# Reading a minibinder interface on a DUF6998 domain

The target is the DUF6998 domain-containing protein from Gammaproteobacteria.

Target sequence: MSVYKLDKLMAETRRLAAEYRKTTGSPLAVSGELARFDAARLLDLELCEQRGNGVDAIGRGERAGRKVQIKGRVIFDEHKGGQRIGQLNPEGEWDSVVLIIMDEEYQPVEIFEVTREAIMDAIANKQESQRSKRGALSVAKFKAIGESVWRHDERSGSGATD

Starting minibinder: MKEKEKELDKSELKGFFKIFKNLFLDIKSEIEKHLKKDKNPSKEIKERLESLLKRLDDYFKEIGEDMEKEGVEFDEEFLEFFRSLLK

Predicted starting complex, target first:
Amino acid sequence: MSVYKLDKLMAETRRLAAEYRKTTGSPLAVSGELARFDAARLLDLELCEQRGNGVDAIGRGERAGRKVQIKGRVIFDEHKGGQRIGQLNPEGEWDSVVLIIMDEEYQPVEIFEVTREAIMDAIANKQESQRSKRGALSVAKFKAIGESVWRHDERSGSGATD
Amino acid sequence: MKEKEKELDKSELKGFFKIFKNLFLDIKSEIEKHLKKDKNPSKEIKERLESLLKRLDDYFKEIGEDMEKEGVEFDEEFLEFFRSLLK
């Protein structure tokens, strides 16, 4: 099976997820699996068979040997500050975390990557204020301490120019 | 980003197929929960959700047939899961 057929398969899956939301008013909790697929293909990662140690994939090419944790978030039209990424598993064996931002059609818009060092520094520096409120990093904080490593020009271009 | 057309090796196809299996199970589970949890879902919503399940089952069948023709090796658990969808 070629990449072309896989891309068509994933397009249908995203379409079904979006239709479910339109039909029921509730989002499907599938962004994690979509994020694993998108990160692996867009960043050249090899997905791990087991996920118990906080490592979702091992890098190839420029990320050779890097242990990566993968997170996904869907941004809906009524976005708000304070969106959270899921648990980061701080005791896991990962070297970096990637966050795939998807639009309401479950299409990838942008990917951010944050090193373990930057995440642990952020947790330590804001432990007293942010732990008492939430206990997990916000999407906004993740973007601020990370780097944009992939962006879809047409889908991520809102507000790029003023 | 640019879409690239590449041949996938068999290991990559297995990894992708496991993701797709999990997506299918999650979608199916959520639709079934929705149908049970709502006290009286409208006929329209029920029919649309059942149509979504049908499309998902049909699509998975097509994928499995394509992968089988290309000689992708499946584990027995997946083959049994795939066959259960066809019934």

Every structure, contact and outcome described here is the product of computation; none has been measured in a laboratory.

## The facing helices

Three substitutions enter the starting design together: L13M and F20M on helix 1, and Y59F on helix 2. Does L13M/F20M/Y59F change the predicted binding?

The variant is predicted to be neutral, so the starting design remains the best so far. M13 still rests against target M1, as L13 did. M20 touches target L6, L9 and M10, where F20 met only L9. F59 gives up the side-chain hydrogen bond to the backbone of target K8 and L9, but lies against L6 and L9. Apolar contact may offset the missing hydrogen bond, though the three effects cannot be separated.

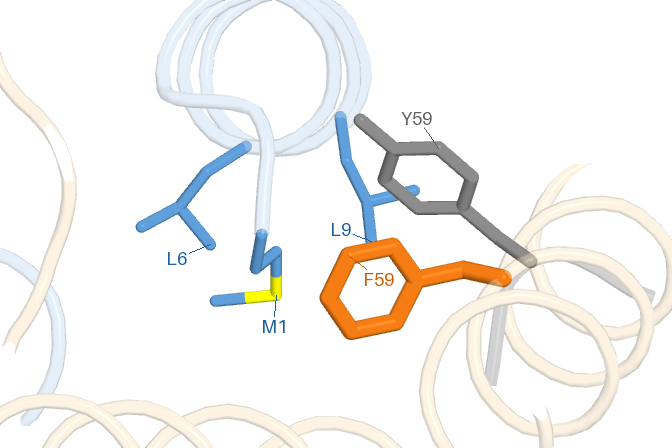
Close-up of Y59F with target M1, L6 and L9 in blue, the new side chain in orange and the old one in gray, the old binder laid onto the new pose. These views use one predicted model apiece and draw its polar contacts as dashes; some don't hold up in repeat predictions, and the text doesn't count them.

Now take position 59 in another direction. What does L8I/R48Q/Y59D do, with one substitution in the N-terminal loop and two on helix 2?

It underperforms the best design so far in silico, and is set aside. I8 moves its contact from target L6 to V3. Q48 loses R48's hydrogen bond to target T23 and only grazes that residue. Y59 had touched target L9 and E12; D59 instead brings a negative charge near E12. Repulsion between the two acids is a likely contributor to the loss, but the other substitutions may share in it.

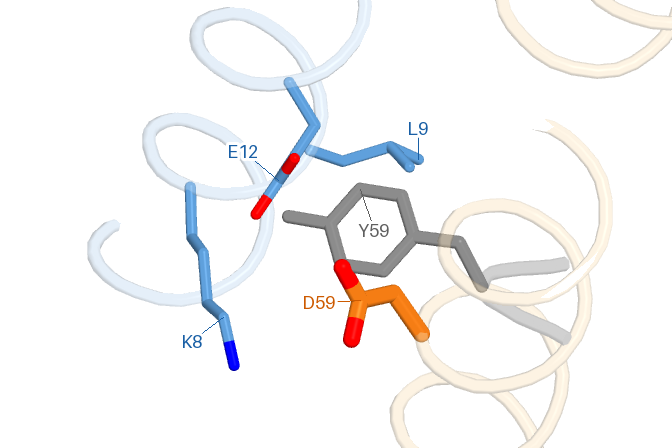
Close-up of Y59D with target K8, L9 and E12.

Position 23, on helix 1, faces target T13, V30, E33 and L34. If L23I is the only substitution, does the shape of the side chain matter?

L23I is predicted to be neutral, and the best design so far stays as it was. I23 touches the same four target residues. Leucine and isoleucine are equally apolar and similar in size, which probably explains the tolerance. Elsewhere, F16 gains a contact with target R41 while L8 loses one with L6.

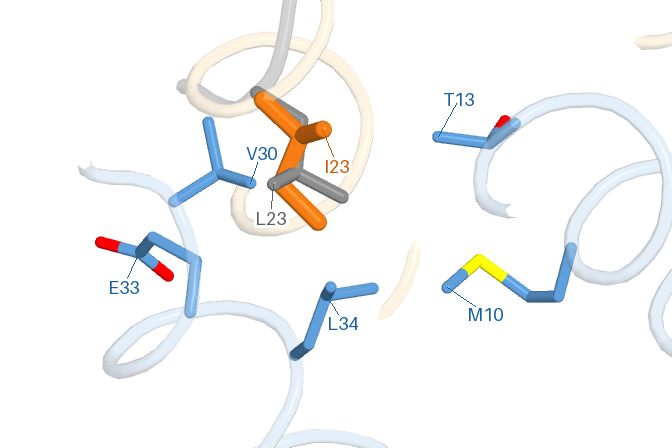
Close-up of L23I with target M10, T13, V30, E33 and L34.

L13, near the start of helix 1, sits against target M1. What follows from the single substitution L13F?

The modelled interface neither improves nor deteriorates appreciably, so L13 stays. The binder's position shifts a little, and F13 meets target L6 instead of M1. I45 gains contact with target T23 and R48 forms a salt bridge with E19, while Y59 no longer rests against L9. The site seems to accept an aromatic as well as an aliphatic side chain, perhaps because both are apolar.

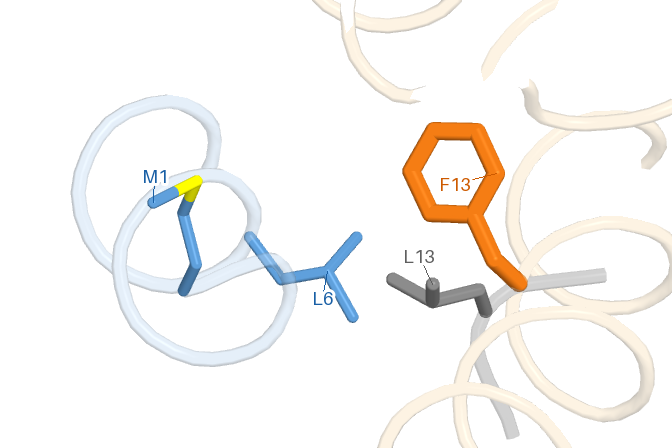
Close-up of L13F with target M1 and L6.

## Loop ends and helix edges

K2W lies in the N-terminal loop, E30Q towards the end of helix 1, and I45A near the start of helix 2. How does K2W/E30Q/I45A fare?

There is a predicted gain, and all three substitutions are carried forward. The clearest local change is at position 30: E30 touches target L28, whereas Q30 touches L28 and A29 and its side chain hydrogen-bonds to the backbone of A29. An uncharged amide may suit this spot better than an acid. W2 has no lasting contact at this stage, and A45, like I45, just reaches target T23. Since the substitutions came together, none can claim the gain.

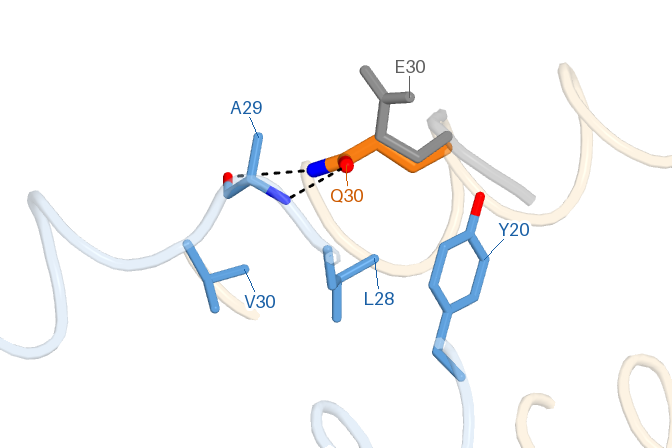
Close-up of E30Q with target Y20, L28, A29 and V30.

Next come K18E and L23Q on helix 1, with D66E on helix 2. Can K18E/L23Q/D66E be absorbed?

It is predicted to be deleterious, and the best design so far is kept. K18's side chain had hydrogen-bonded to the backbone of target E49; E18 makes no lasting contact. L23 had touched target M10, T13, V30, E33 and L34, but Q23 keeps only E33. E66 preserves the salt bridge with target K5. A polar amide in a largely apolar site is a plausible reason for the loss, although K18E may also contribute.

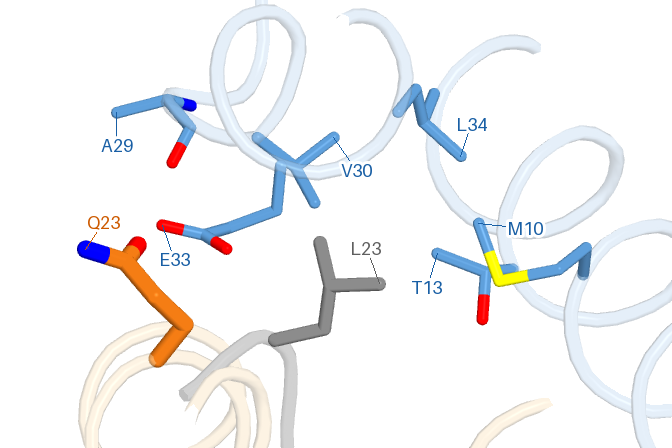
Close-up of L23Q with target M10, T13, A29, V30, E33 and L34.

Does Y59F behave as before when its companions are K18Y on helix 1 and E70R near the end of helix 2?

K18Y/Y59F/E70R underperforms in silico, so it is not adopted. F59 again loses the hydrogen bonds to the backbone of target K8 and L9, while touching M1, L6 and L9. Y18 loses the link to target E49, and R70 loses E70's salt bridge with K5. Arginine and K5 are both positively charged, so that exchange probably hurts. The binder also shifts, which blurs any assignment; Y59F was part of a neutral variant earlier and cannot be blamed on its own.

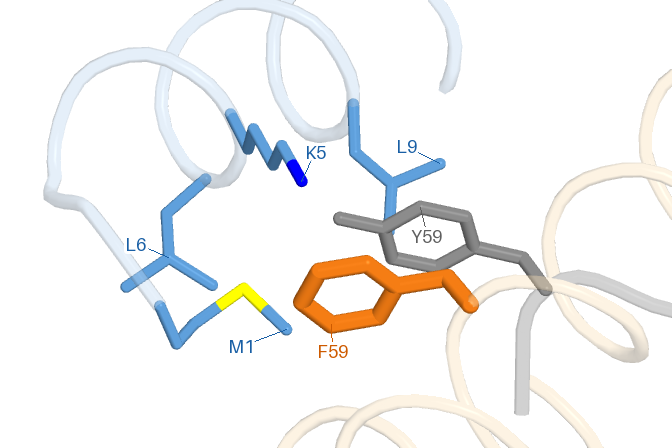
Close-up of Y59F with target M1, K5, L6 and L9, the old binder laid onto the new pose.

## The N-terminal loop and its neighbours

Binder K6 lies in the loop before helix 1 and only grazes target V3. With K6R as the sole substitution, does a different positive side chain matter?

K6R outperforms the best design so far in silico and is carried forward. R6 rests against target V3 and forms a backbone-to-backbone hydrogen bond with it. Nearby, E5 touches target Y4, the side chain of E7 hydrogen-bonds to the backbone of M1, and L8 pairs with M1 through backbone atoms. Arginine's larger side chain may help the loop settle here, even though its charge lies near that of target R60.

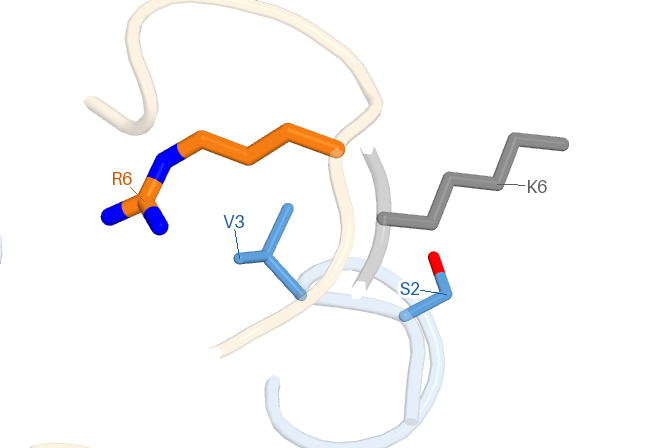
Close-up of K6R with target S2 and V3.

W2 now touches target V3, D7, F37 and R41 and hydrogen-bonds to D7. What happens with W2R in the loop, K18R on helix 1 and A45T on helix 2?

W2R/K18R/A45T is predicted to be neutral, and W2, K18 and A45 remain. R2 loses all of tryptophan's contacts. R18 forms a salt bridge with target E49 in place of K18's hydrogen bond to its backbone, and T45 still only skims T23. The new pairing of opposite charges might compensate for the loss at position 2, but the combined result cannot show this.

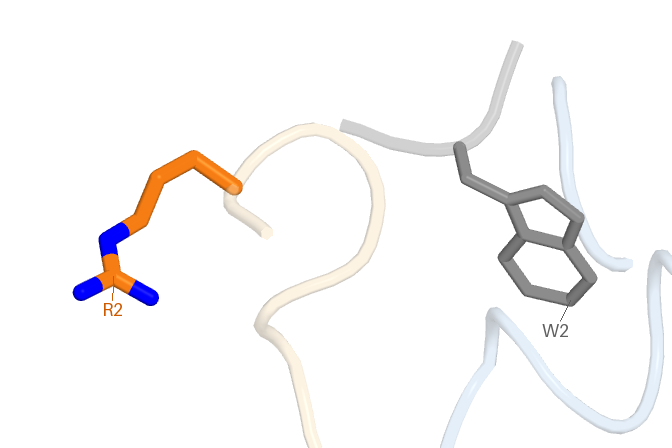
Close-up of W2R, the old binder laid onto the new pose; no target residue is close enough to be drawn.

E12 and I31 lie on helix 1 and F60 on helix 2. Does the interface tolerate E12Q/I31T/F60M?

This variant is predicted to be deleterious and is dropped. Q12 still touches target R60 but, being uncharged, cannot keep E12's salt bridge, a likely part of the loss. T31 and M60 retain their predecessors' contacts with target Y20 and L9. In the loop, R6 no longer touches V3, and the hydrogen bonds from E7 and L8 to target M1 disappear. Which substitution causes that is unresolved.

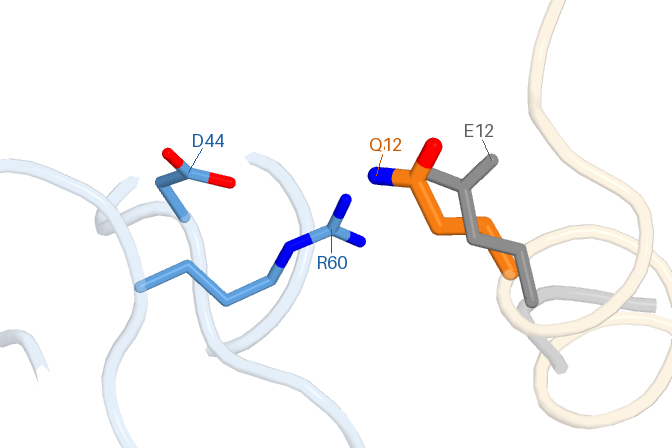
Close-up of E12Q with target D44 and R60.

## Around the target's first residue

E7K changes the loop, K14R helix 1 and M67F helix 2. How does E7K/K14R/M67F compare?

It brings a predicted gain, and all three substitutions are carried forward. K7 exchanges a hydrogen bond to the backbone of target M1 for contact with S2. R14 loses K14's contact and salt bridge with target E49, while F67 rests against M1 as M67 did. Elsewhere, binder M1 gains a backbone-to-backbone hydrogen bond and side-chain contact with target L42, and W2 reaches A40. Those loop contacts may help, but the local changes alone do not explain the gain.

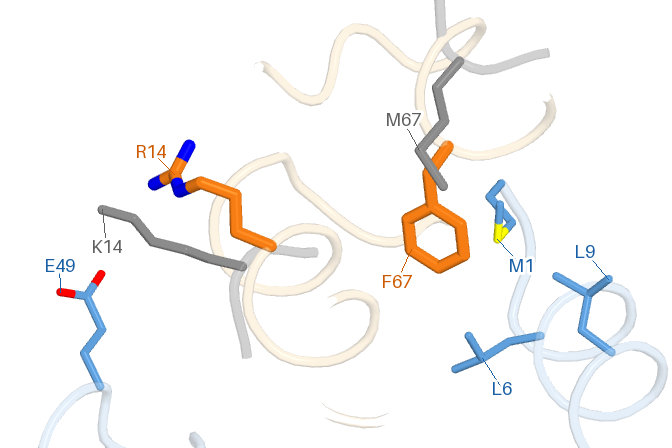
Close-up of M67F and K14R with target M1, L6, L9 and E49.

E3N is in the loop, while G15I and H34M are on helix 1. Does E3N/G15I/H34M add anything?

The predicted effect is neutral, so the best design so far is unchanged. N3 merely brushes target V3, as E3 did. I15 gains contact with target L47, and M34 rests against T24 just as H34 did. F16 loses A40 and F20 loses F37, which may balance the extra apolar contact from I15.

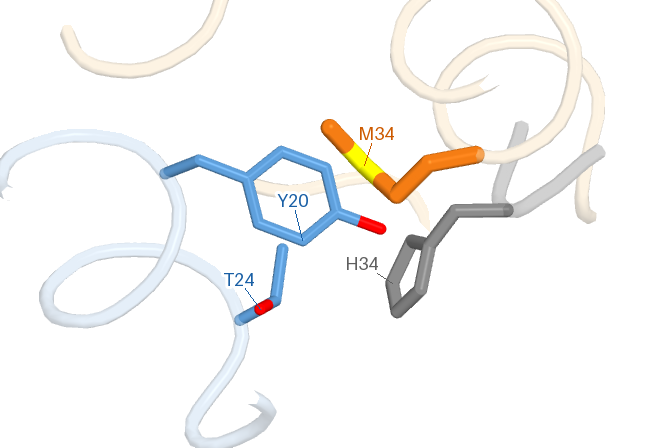
Close-up of H34M with target Y20 and T24.

What if M1I alters the binder's first residue, L23M the middle of helix 1 and E70W the end of helix 2?

M1I/L23M/E70W brings a large predicted loss and is rejected. I1 touches target L42 and W150 but loses the backbone hydrogen bond with L42. M23 gives up V30 and gains L34. W70 still touches target M1, but the hydrogen bond from E70's side chain to its backbone is gone. W2 also loses A40 and its hydrogen bonds with R41 and D44. Tryptophan cannot replace glutamate's negative charge, a possible factor, but the variant does not isolate it.

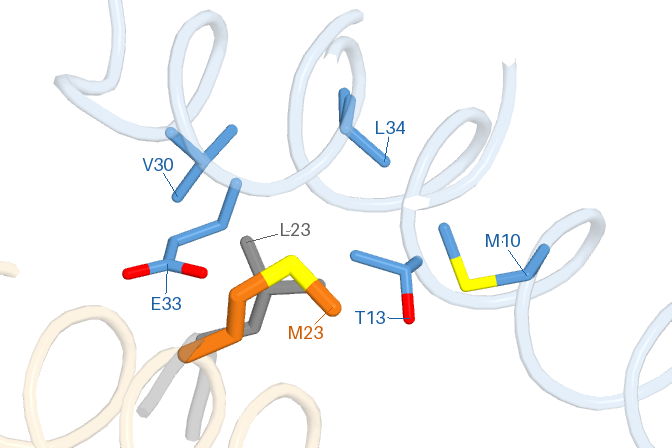
Close-up of L23M with target M10, T13, V30, E33 and L34.

W2 now touches target V3, A40, R41 and D44, with hydrogen bonds to the last two. What does W2V do alongside D66G and F67K on helix 2?

The modelled interface deteriorates greatly, and W2V/D66G/F67K is discarded. V2 keeps none of tryptophan's contacts, G66 loses the salt bridge with target K5, and K67 no longer touches M1. The binder shifts, and its first residue loses contact with target L42. Replacing three interacting side chains with ones that make no lasting contact plausibly accounts for the loss, without showing which matters most.

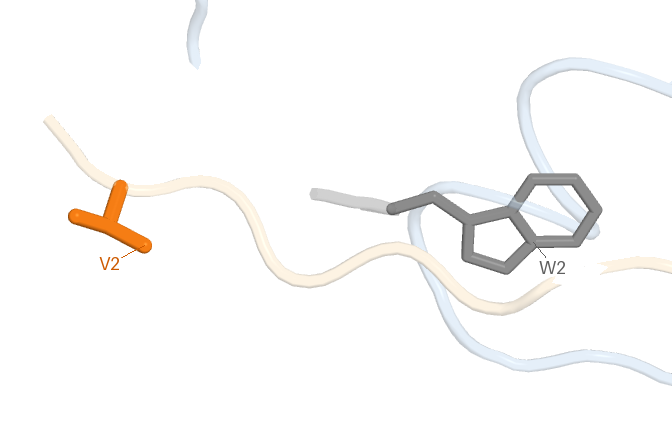
Close-up of W2V, the old binder laid onto the new pose; no target residue is close enough to be drawn.

E70 both touches target M1 and hydrogen-bonds to its backbone. Can an apolar side chain do the job if E70L is the only substitution?

E70L is predicted to be strongly deleterious, so E70 stays. L70 makes no lasting contact with target M1. Binder M1 also loses its contact and backbone hydrogen bond with target L42, and W2 loses A40. Leucine's side chain cannot form the hydrogen bond that glutamate makes, which probably starts the damage. Here the loss belongs to one substitution.

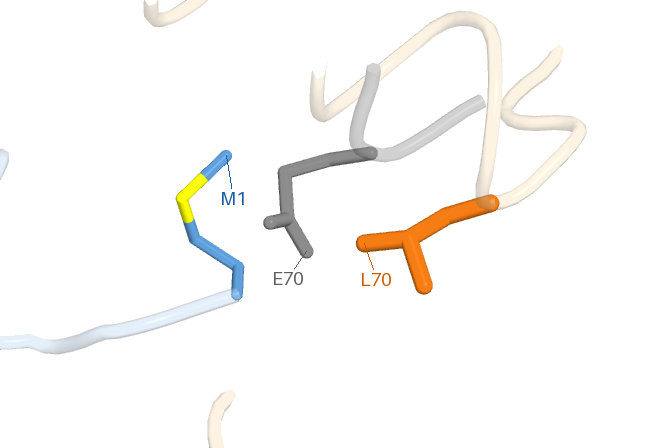
Close-up of E70L with target M1.

## The assembled interface

The overall best design is the one carrying K2W, K6R, E7K, K14R, E30Q, I45A and M67F, with a large predicted gain over the start.

Best design: MWEKERKLDKSELRGFFKIFKNLFLDIKSQIEKHLKKDKNPSKEAKERLESLLKRLDDYFKEIGEDFEKEGVEFDEEFLEFFRSLLK

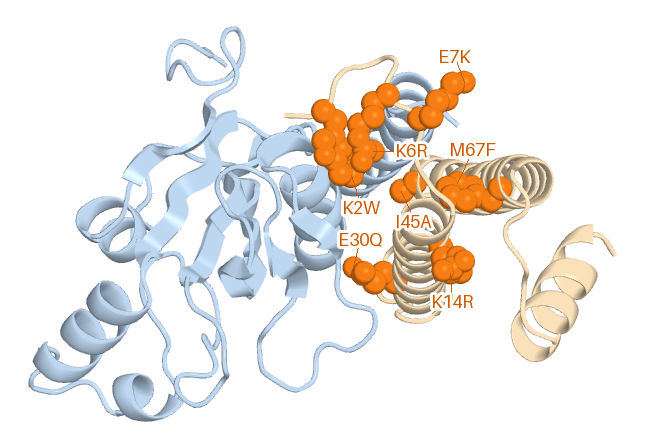
The whole final complex, with the target in pale blue, the binder in pale orange and the side chains that differ from the start as orange spheres.

## What this target wants from a binder

The predictions favor an apolar core on helix 1. Position 23 suits leucine or isoleucine against target M10, T13, V30 and E33; glutamine and methionine appear only in losing combinations, so their own effects remain uncertain. Position 13 accepts leucine or phenylalanine, and methionine is tolerated in combination.

On helix 2, glutamate at position 70 has the firmest support: leucine alone causes a large predicted loss, and arginine and tryptophan both occur in losing variants. Position 59 favors an aromatic side chain. Tyrosine is the safe choice, phenylalanine has mixed results in combinations, and aspartate near target E12 is best avoided.

Charge should be matched to the surface. The models favor an acid at position 12 facing target R60 and at position 66 facing K5, though both lessons come from grouped substitutions. At position 18, lysine or arginine looks more suitable near target E49 than glutamate or tyrosine, with the same reservation.

In the N-terminal loop, arginine at position 6 is supported by a single substitution. Tryptophan at position 2 makes broad contacts in the best design, but arginine was neutral in an earlier combination, so its importance is less certain. Phenylalanine at position 67 and glutamine at position 30 arrived in winning groups and are reasonable choices, not proven causes. Above all, the predictions advise against disturbing the contacts around target M1 for the sake of extra apolar surface.